# Side-chain edits in a minibinder against CheD

The target is CheD, a probable chemoreceptor glutamine deamidase from Trichlorobacter lovleyi.

Target sequence: MSEQDGSPIRKYFLFPGATHVDAEECEITTVLGSCVAVCLWDQRHGGGGMNHFMLPLWNGEGLATPKYGSIAMERLLEQVLAIGARKEHLVAKVFGGANLLSTSSAACPIGERNIELAMTQLEEWRIAVVATDLGGRVGRKIIMNTMTGVVLLGRGKQQNQ

The site spans strands and loops. The target's strands contribute Lys11, Tyr12, Phe13, Thr29, Val31, Leu32, Arg140 and Lys141, among others, while its loops supply residues such as Phe15, Pro16, Gly33, Ser34 and Leu100. The binder is a helical protein of 78 residues.

Starting sequence: MTEKELKKILGKFLFGVLSEKSDKLSEEELEKFHKAGETPEGFDFIIAVEELLIKSDDFKEVFEKAAKEVLKKLKKRR

This is the structural model for those sequences.
Amino acid sequence: MSEQDGSPIRKYFLFPGATHVDAEECEITTVLGSCVAVCLWDQRHGGGGMNHFMLPLWNGEGLATPKYGSIAMERLLEQVLAIGARKEHLVAKVFGGANLLSTSSAACPIGERNIELAMTQLEEWRIAVVATDLGGRVGRKIIMNTMTGVVLLGRGKQQNQ
Amino acid sequence: MTEKELKKILGKFLFGVLSEKSDKLSEEELEKFHKAGETPEGFDFIIAVEELLIKSDDFKEVFEKAAKEVLKKLKKRR
């Protein structure tokens, strides 16, 4: 009788530094400035998740921050596999990494480093990146549906006038 | 959005960051964050907090700076 049984889709807001994965249908929302989100999705069975990494906030000096991003990336893969996904079915979508600094001449663009970390790790894992929206000077909001793998994208107010 | 409402939302956001898991917040609180990015004010607020968190792990400093920046923008939007 019912094609939609009325069960509400669970919704998550993913804070910086967090990871969420789900074997069932869930909408994960996050907002990205210089941070990067990597979405992994199992094309065959559904299910997947998202991370949101920002690099260390501890001292700024000698930021070997790829290891923090590598930790975030490892955690995402581990959690996605733990819910039953198969690595050979996974595809990735990658978002964020904007340069929002007012003084760009002196600072290393953290957004570019986050992008490089994510893309390099996915390449090493041989996980295909099937969509991106990266870099630039505007923030992003994304919403991932973990069952369908669809990611809705909105950009900052300068883009939505 | 009033200053009181802004500071309450900011405090809850920083609590979410500190807990490292969104399941420490109620579903109603999470839904509010889910929708906050749909307004220019909420989107700007979240971005400002994130950029400050990259630079500082002093949550009180982040709270105060983020609140000032968003309040300044709200006043300019009259």

Initially, binder helix 1 lies against target Phe15 and Pro16, helix 2 reaches target Lys11, Phe13, Thr29 and Lys141, and helix 3 covers target Val31 and the following loop. Each candidate modifies the working design, the best sequence found up to that point. All structures and outcomes are computed rather than measured, with each effect derived by comparing predicted interfaces.

## Phe13Tyr/Gly16Met/Phe33Met/His34Lys

The Phe13Tyr/Gly16Met/Phe33Met/His34Lys candidate is predicted to bind more loosely than the starting design. In binder helix 2, His34 rests against target Lys11 and hydrogen-bonds to target Thr29, whereas Lys34 turns to target Ile143 and forms a salt bridge with target Glu27. Binder Met33 keeps its predecessor's aromatic partners. In helix 1, Met16 settles against target Phe15, but Tyr13 loses target Pro16. The new salt bridge may not repay the lost packing, although no edit is isolated.

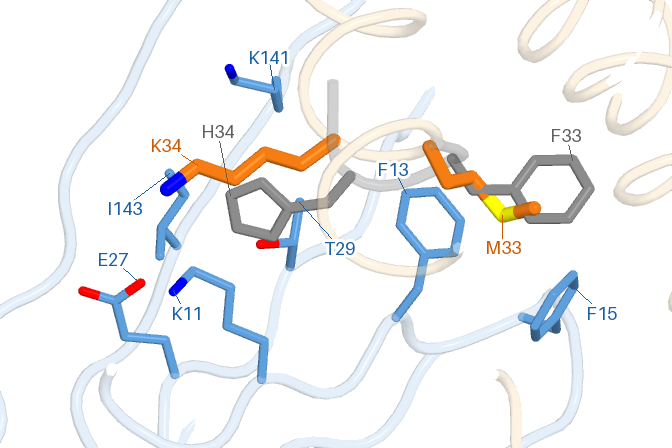
His34Lys and Phe33Met near target Lys11, Phe13, Phe15, Glu27 and Thr29, with old side chains gray, new ones orange and target residues blue. Throughout, dashed lines are the polar contacts of just the one model drawn; the description keeps to bonds found in a majority of the models.

## Glu38Asp/Glu50Phe

For Glu38Asp/Glu50Phe, predicted binding deteriorates sharply. In the working design, Glu38 in helix 2 pairs with target Lys141, and Glu50 in helix 3 touches target Pro16 and hydrogen-bonds to the backbone of target Gly33. The candidate cannot be placed reliably, so its contacts are unknown. A phenylalanine side chain cannot form that hydrogen bond, which may contribute.

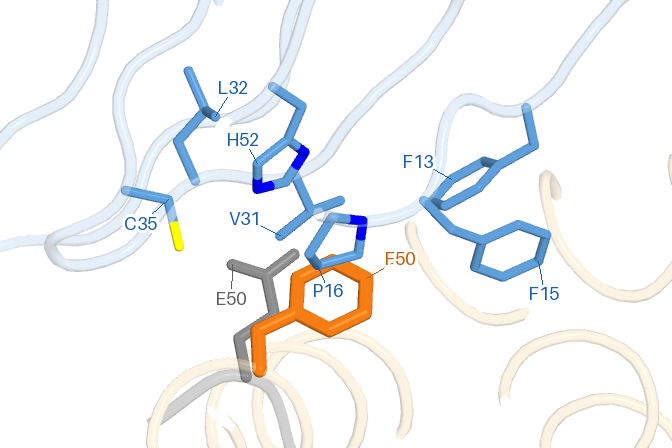
Glu50Phe with target Pro16, Val31, Leu32, Cys35 and His52.

## Glu20Leu/Glu38Trp

With Glu20Leu/Glu38Trp, the modelled binder appears to hold the target less tightly. Leu20, in a binder loop, gains contact with target Gly17 and Ala18, while binder Trp38 spreads over target Lys141, Ile143 and Leu152. However, the salt bridge to target Lys141 disappears, and binder Phe13 leaves target Pro16. Added nonpolar contact seems insufficient to offset these losses.

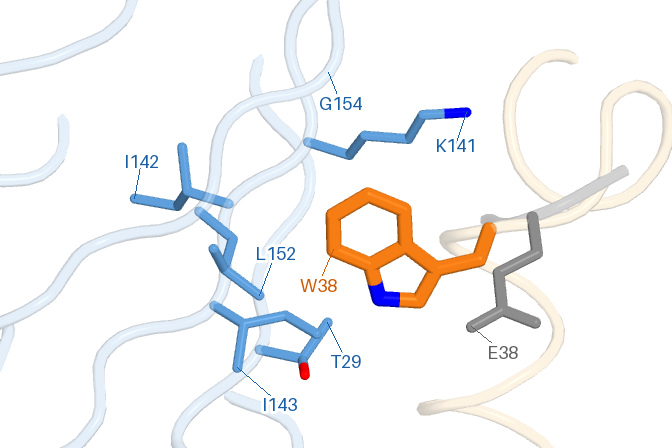
Glu38Trp beside target Lys141, Ile143 and Leu152.

## Gly16Phe/His34Ile/Ser56Thr/Asp58Asn

Gly16Phe/His34Ile/Ser56Thr/Asp58Asn makes essentially no difference to computed binding. Binder Phe16 lies against target Phe15, and binder Ile34 adds target Phe13 while giving up the hydrogen bond to target Thr29. Binder loop positions 56 and 58 make no persistent contact before or after. The gains may be cancelled by losses elsewhere, including the salt bridge to target Lys141. The starting sequence remains the working design.

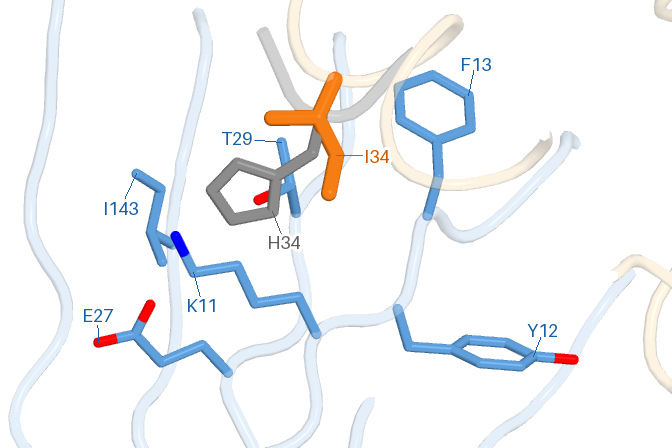
His34Ile among target Lys11, Tyr12, Phe13 and Thr29.

## His34Phe

In the His34Phe candidate, predicted binding is stronger than in the working design. The new helix 2 ring retains target Lys11 and Thr29 and extends to target Tyr12 and Phe13, while binder Leu30 gains target Phe15. Broader nonpolar packing plausibly outweighs the loss of the hydrogen bond to target Thr29 and the salt bridge to target Lys141. The gain belongs to this single edit, which is carried forward.

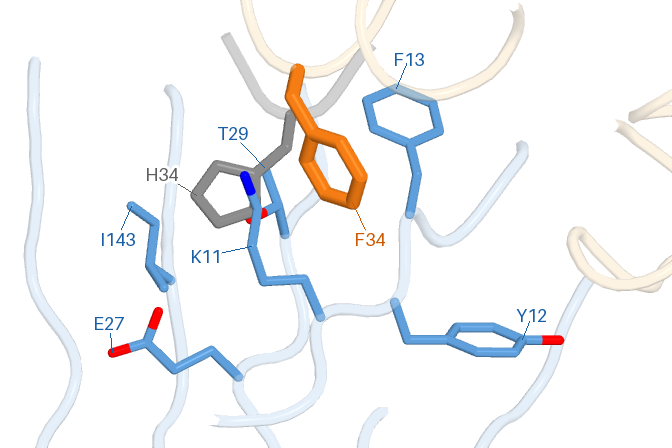
His34Phe with target Lys11, Tyr12, Phe13 and Thr29.

## Phe13Tyr/Phe34Leu/Gly37Ala/Glu50Asn

The Phe13Tyr/Phe34Leu/Gly37Ala/Glu50Asn candidate is expected to bind more tightly than the working design. In helix 3, the shorter, neutral Asn50 stays on target Pro16 and moves its backbone hydrogen bond from target Gly33 to Val31. Nearby, binder Ile46 regains target Phe13 and binder Ile54 reaches target Cys35.

In helix 2, Leu34 keeps the former ring's partners except target Tyr12, and Ala37 grazes target Phe13, Val31 and Lys141. Alanine also generally stabilizes helices relative to glycine. Binder Tyr13 holds target Phe13 and Phe15 but here misses Pro16. Better seating of helix 3 is one possible explanation, although credit cannot be divided. All four edits enter the working design.

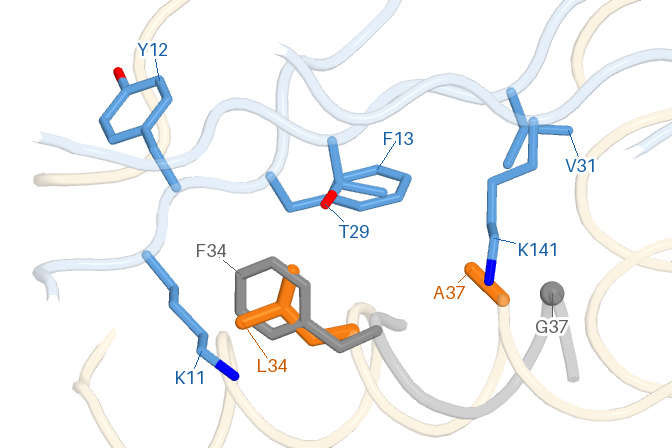
Phe34Leu and Gly37Ala near target Lys11, Phe13, Thr29, Val31 and Lys141.

## Gly16Tyr/Phe33Tyr/Phe43Trp/Asp57Glu

For Gly16Tyr/Phe33Tyr/Phe43Trp/Asp57Glu, modelled binding slips slightly. In helix 3, Trp43 reaches target Gly154 and Arg155 but leaves target Val31, whose backbone also loses its hydrogen bond with binder Asn50. Binder Tyr16 meets target Phe15, binder Tyr33 retains its aromatic partners, and Glu57 in a binder loop preserves a salt bridge with target Lys67. A poorer fit around target Val31 may explain the small decline, and the edits are set aside.

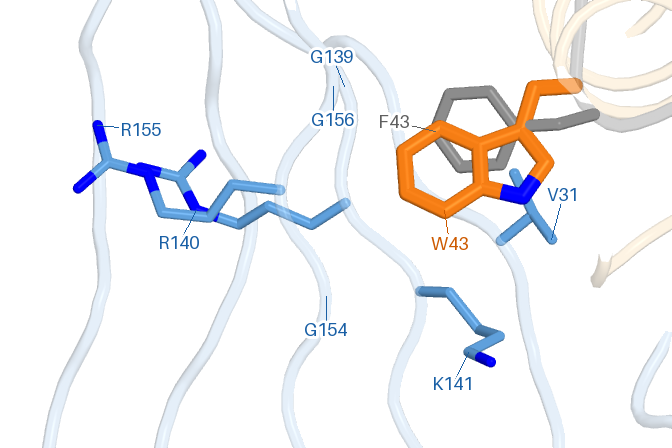
Phe43Trp with target Val31, Arg140, Lys141, Gly154 and Arg155.

## Glu51Tyr/Ile54Phe

With Glu51Tyr/Ile54Phe, the binder is predicted to hold the target far less tightly. Both positions lie in helix 3. Binder Glu51 hydrogen-bonds to the backbone and side chain of target Ser34, whereas Tyr51 simply leans on target Leu101. Binder Phe54 adds target Leu55 and Leu57, but binder Phe33 and Leu34 lose target Phe13. The larger rings may both remove a polar anchor and disturb packing elsewhere.

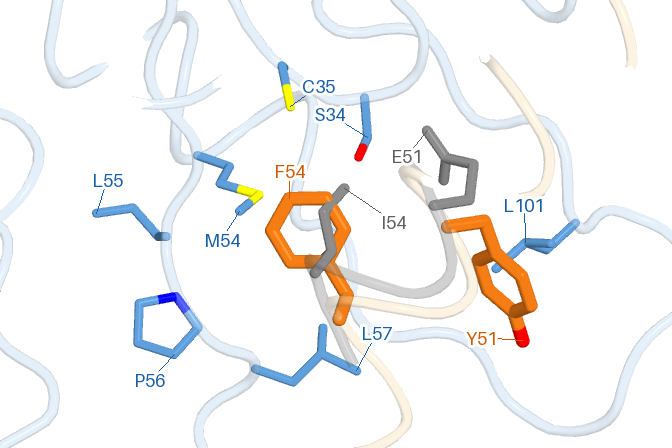
Ile54Phe and Glu51Tyr near target Ser34, Cys35, Met54, Leu55 and Leu101.

## Gly16Trp/Lys21Val

Gly16Trp/Lys21Val makes computed binding much weaker. Beforehand, Gly16 in helix 1 only brushes target Phe15, and Lys21 in the following binder loop scarcely reaches target Tyr12. The candidate has no dependable bound arrangement, and these faint contacts do not explain so large a decline.

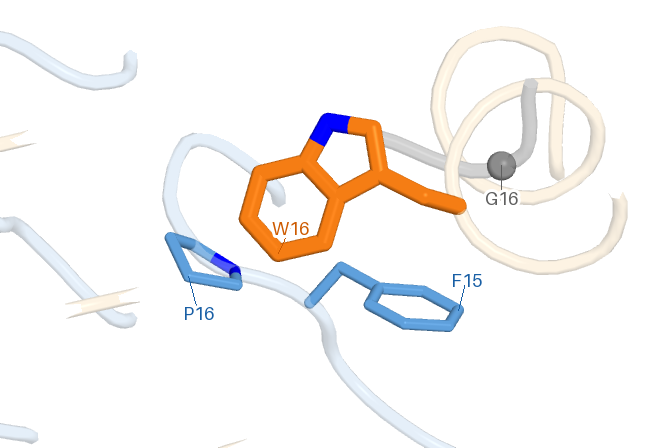
Gly16Trp beside target Phe15 and Pro16.

## Asp44Leu

In the Asp44Leu candidate, predicted binding is about as strong as in the working design. Asp44 in helix 3 has no consistent partner, whereas Leu44 rests on target Lys157. Binder Pro40 also reaches target Gln159, and binder Glu38 recovers its salt bridge with target Lys141. These additions bring no evident benefit, perhaps because the new packing is peripheral, and the binder keeps Asp44.

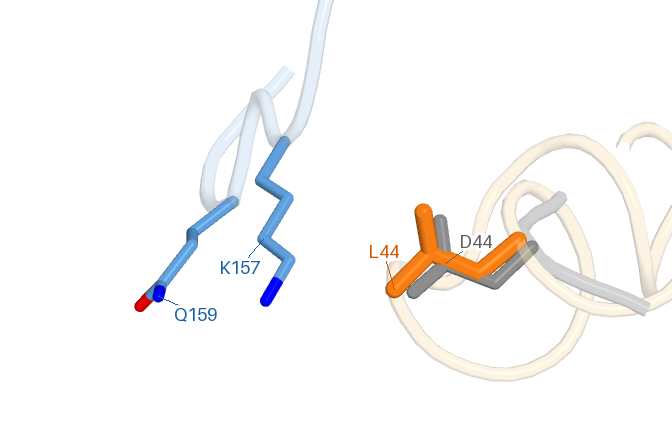
Asp44Leu with target Lys157 and Gln159.

## Glu51Ser/Lys55Val

The Glu51Ser/Lys55Val candidate is expected to bind far more loosely than the working design. Its position on the target is uncertain. Of these helix 3 residues, Lys55 has no lasting contact to lose, so suspicion falls on Glu51. Serine may be too short to reproduce glutamate's hydrogen bonds to target Ser34, which tyrosine also fails to make. Valine's low helix propensity could contribute as well.

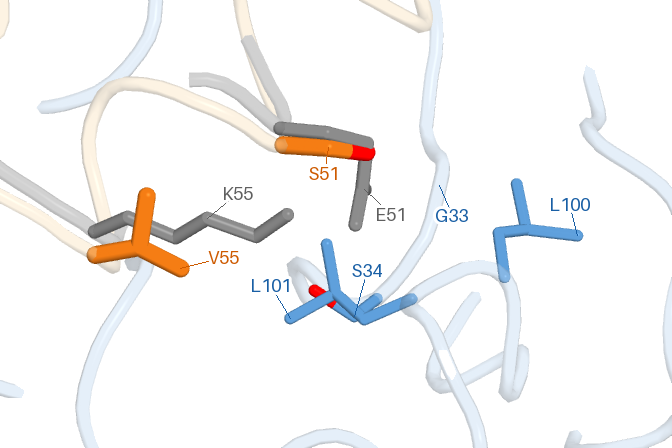
Glu51Ser and Lys55Val near target Gly33, Ser34, Leu100 and Leu101.

## Phe33Leu/Ile46Asp

For Phe33Leu/Ile46Asp, predicted binding falls steeply. In the working design, Phe33 in helix 2 contacts target Phe13 and Phe15, and Ile46 in helix 3 contacts target Phe13 and Val31. No trustworthy complex emerges for the candidate. Burying a carboxylate against this nonpolar surface is probably costly, and losing the binder's aromatic ring may add to the penalty.

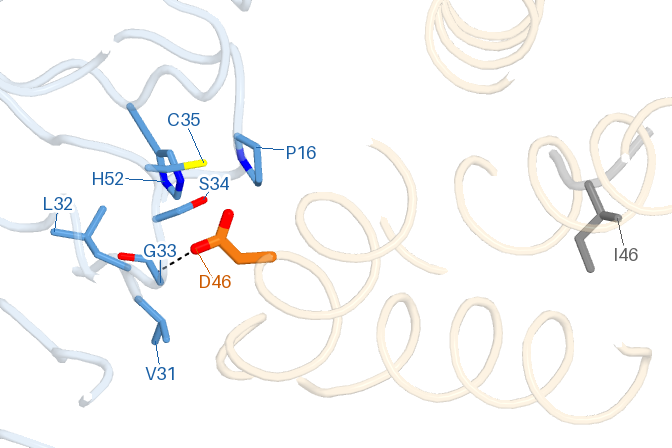
Ile46Asp, with the old binder laid onto the new pose, near target Pro16, Val31, Leu32 and Gly33.

## Gly16Met/Glu38Asp

With Gly16Met/Glu38Asp, the modelled binder appears to grip the target more tightly. Met16 in helix 1 packs against target Phe15, which glycine hardly reaches, and Asp38 in helix 2 turns a marginal contact with target Lys141 into a salt bridge. These gains seem to outweigh binder Ser22 leaving target Tyr12 and Phe15, and both edits are kept. Each appears earlier in a candidate predicted to be weaker, so the outcome of a combination is a poor verdict on its individual members.

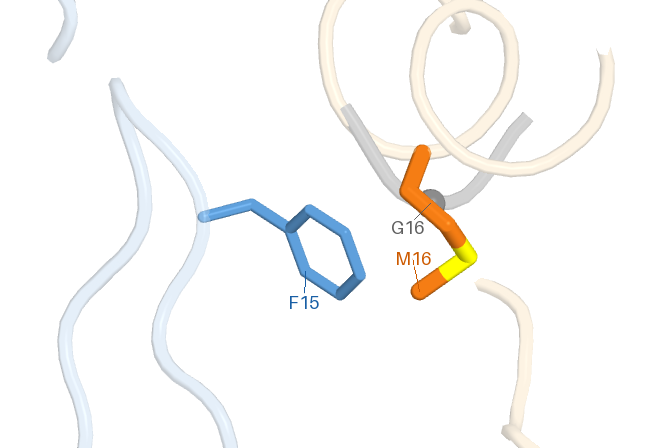
Gly16Met beside target Phe15.

## Glu20Thr/Phe33Met/Ala37Gly/Ile47Asn

Glu20Thr/Phe33Met/Ala37Gly/Ile47Asn makes predicted binding far weaker. In helix 3, Asn47 trades packing against target Val31 and Gly139 for contact with target Leu100 and a hydrogen bond to the backbone of target Gly33. Binder Thr20 loses target Leu63, and binder Gly37 grazes only target Lys141. Binder Met33 keeps its partners, but neighbouring Leu34 leaves target Phe13. Thinner nonpolar coverage of target Val31 and Phe13 is a plausible cause, and none of the edits is adopted.

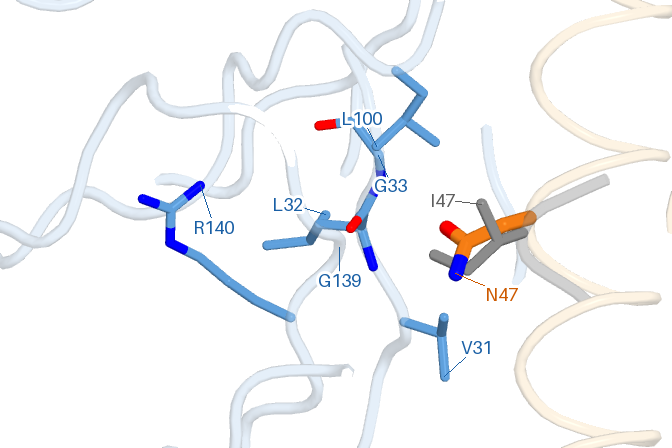
Ile47Asn with target Val31, Gly33, Leu100 and Gly139.

## The resulting design and what the predictions favor

The best design carries Phe13Tyr/Gly16Met/His34Leu/Gly37Ala/Glu38Asp/Glu50Asn. It is predicted to bind far better than the starting design, and its interface is modelled with confidence.

Final sequence: MTEKELKKILGKYLFMVLSEKSDKLSEEELEKFLKAADTPEGFDFIIAVNELLIKSDDFKEVFEKAAKEVLKKLKKRR

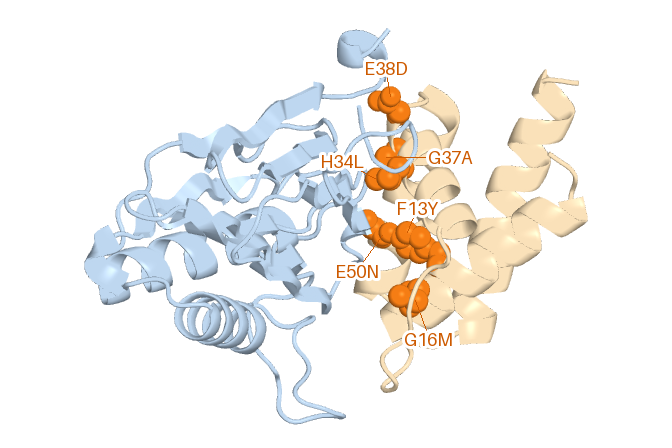
The whole final complex, with the target pale blue, the binder pale orange and side chains that differ from the start as orange spheres.

The predictions favor broad nonpolar coverage of target Phe13, Phe15, Pro16 and Val31. The binder provides it through aromatic residues at 13, 33 and 43, together with Met16, Val17, Leu25, Leu30, Ile46 and Ile47. Binder position 34 suits phenylalanine or leucine, with His34Phe the only improvement isolated to one edit.

Around this core, the favored polar residues have specific partners: binder Glu51 with target Ser34, binder Asn50 with the backbone of target Val31, and acidic binder residues at 38 and 57 with target Lys141 and Lys67, respectively.

The predictions disfavor replacing binder Glu51, making binder positions 46 or 47 polar, and introducing phenylalanine at 50 or tryptophan at 16, 38 or, more mildly, 43. These cautions all rest on combined edits, but together they suggest that extra bulk helps only when the nonpolar core and its polar anchors stay in place.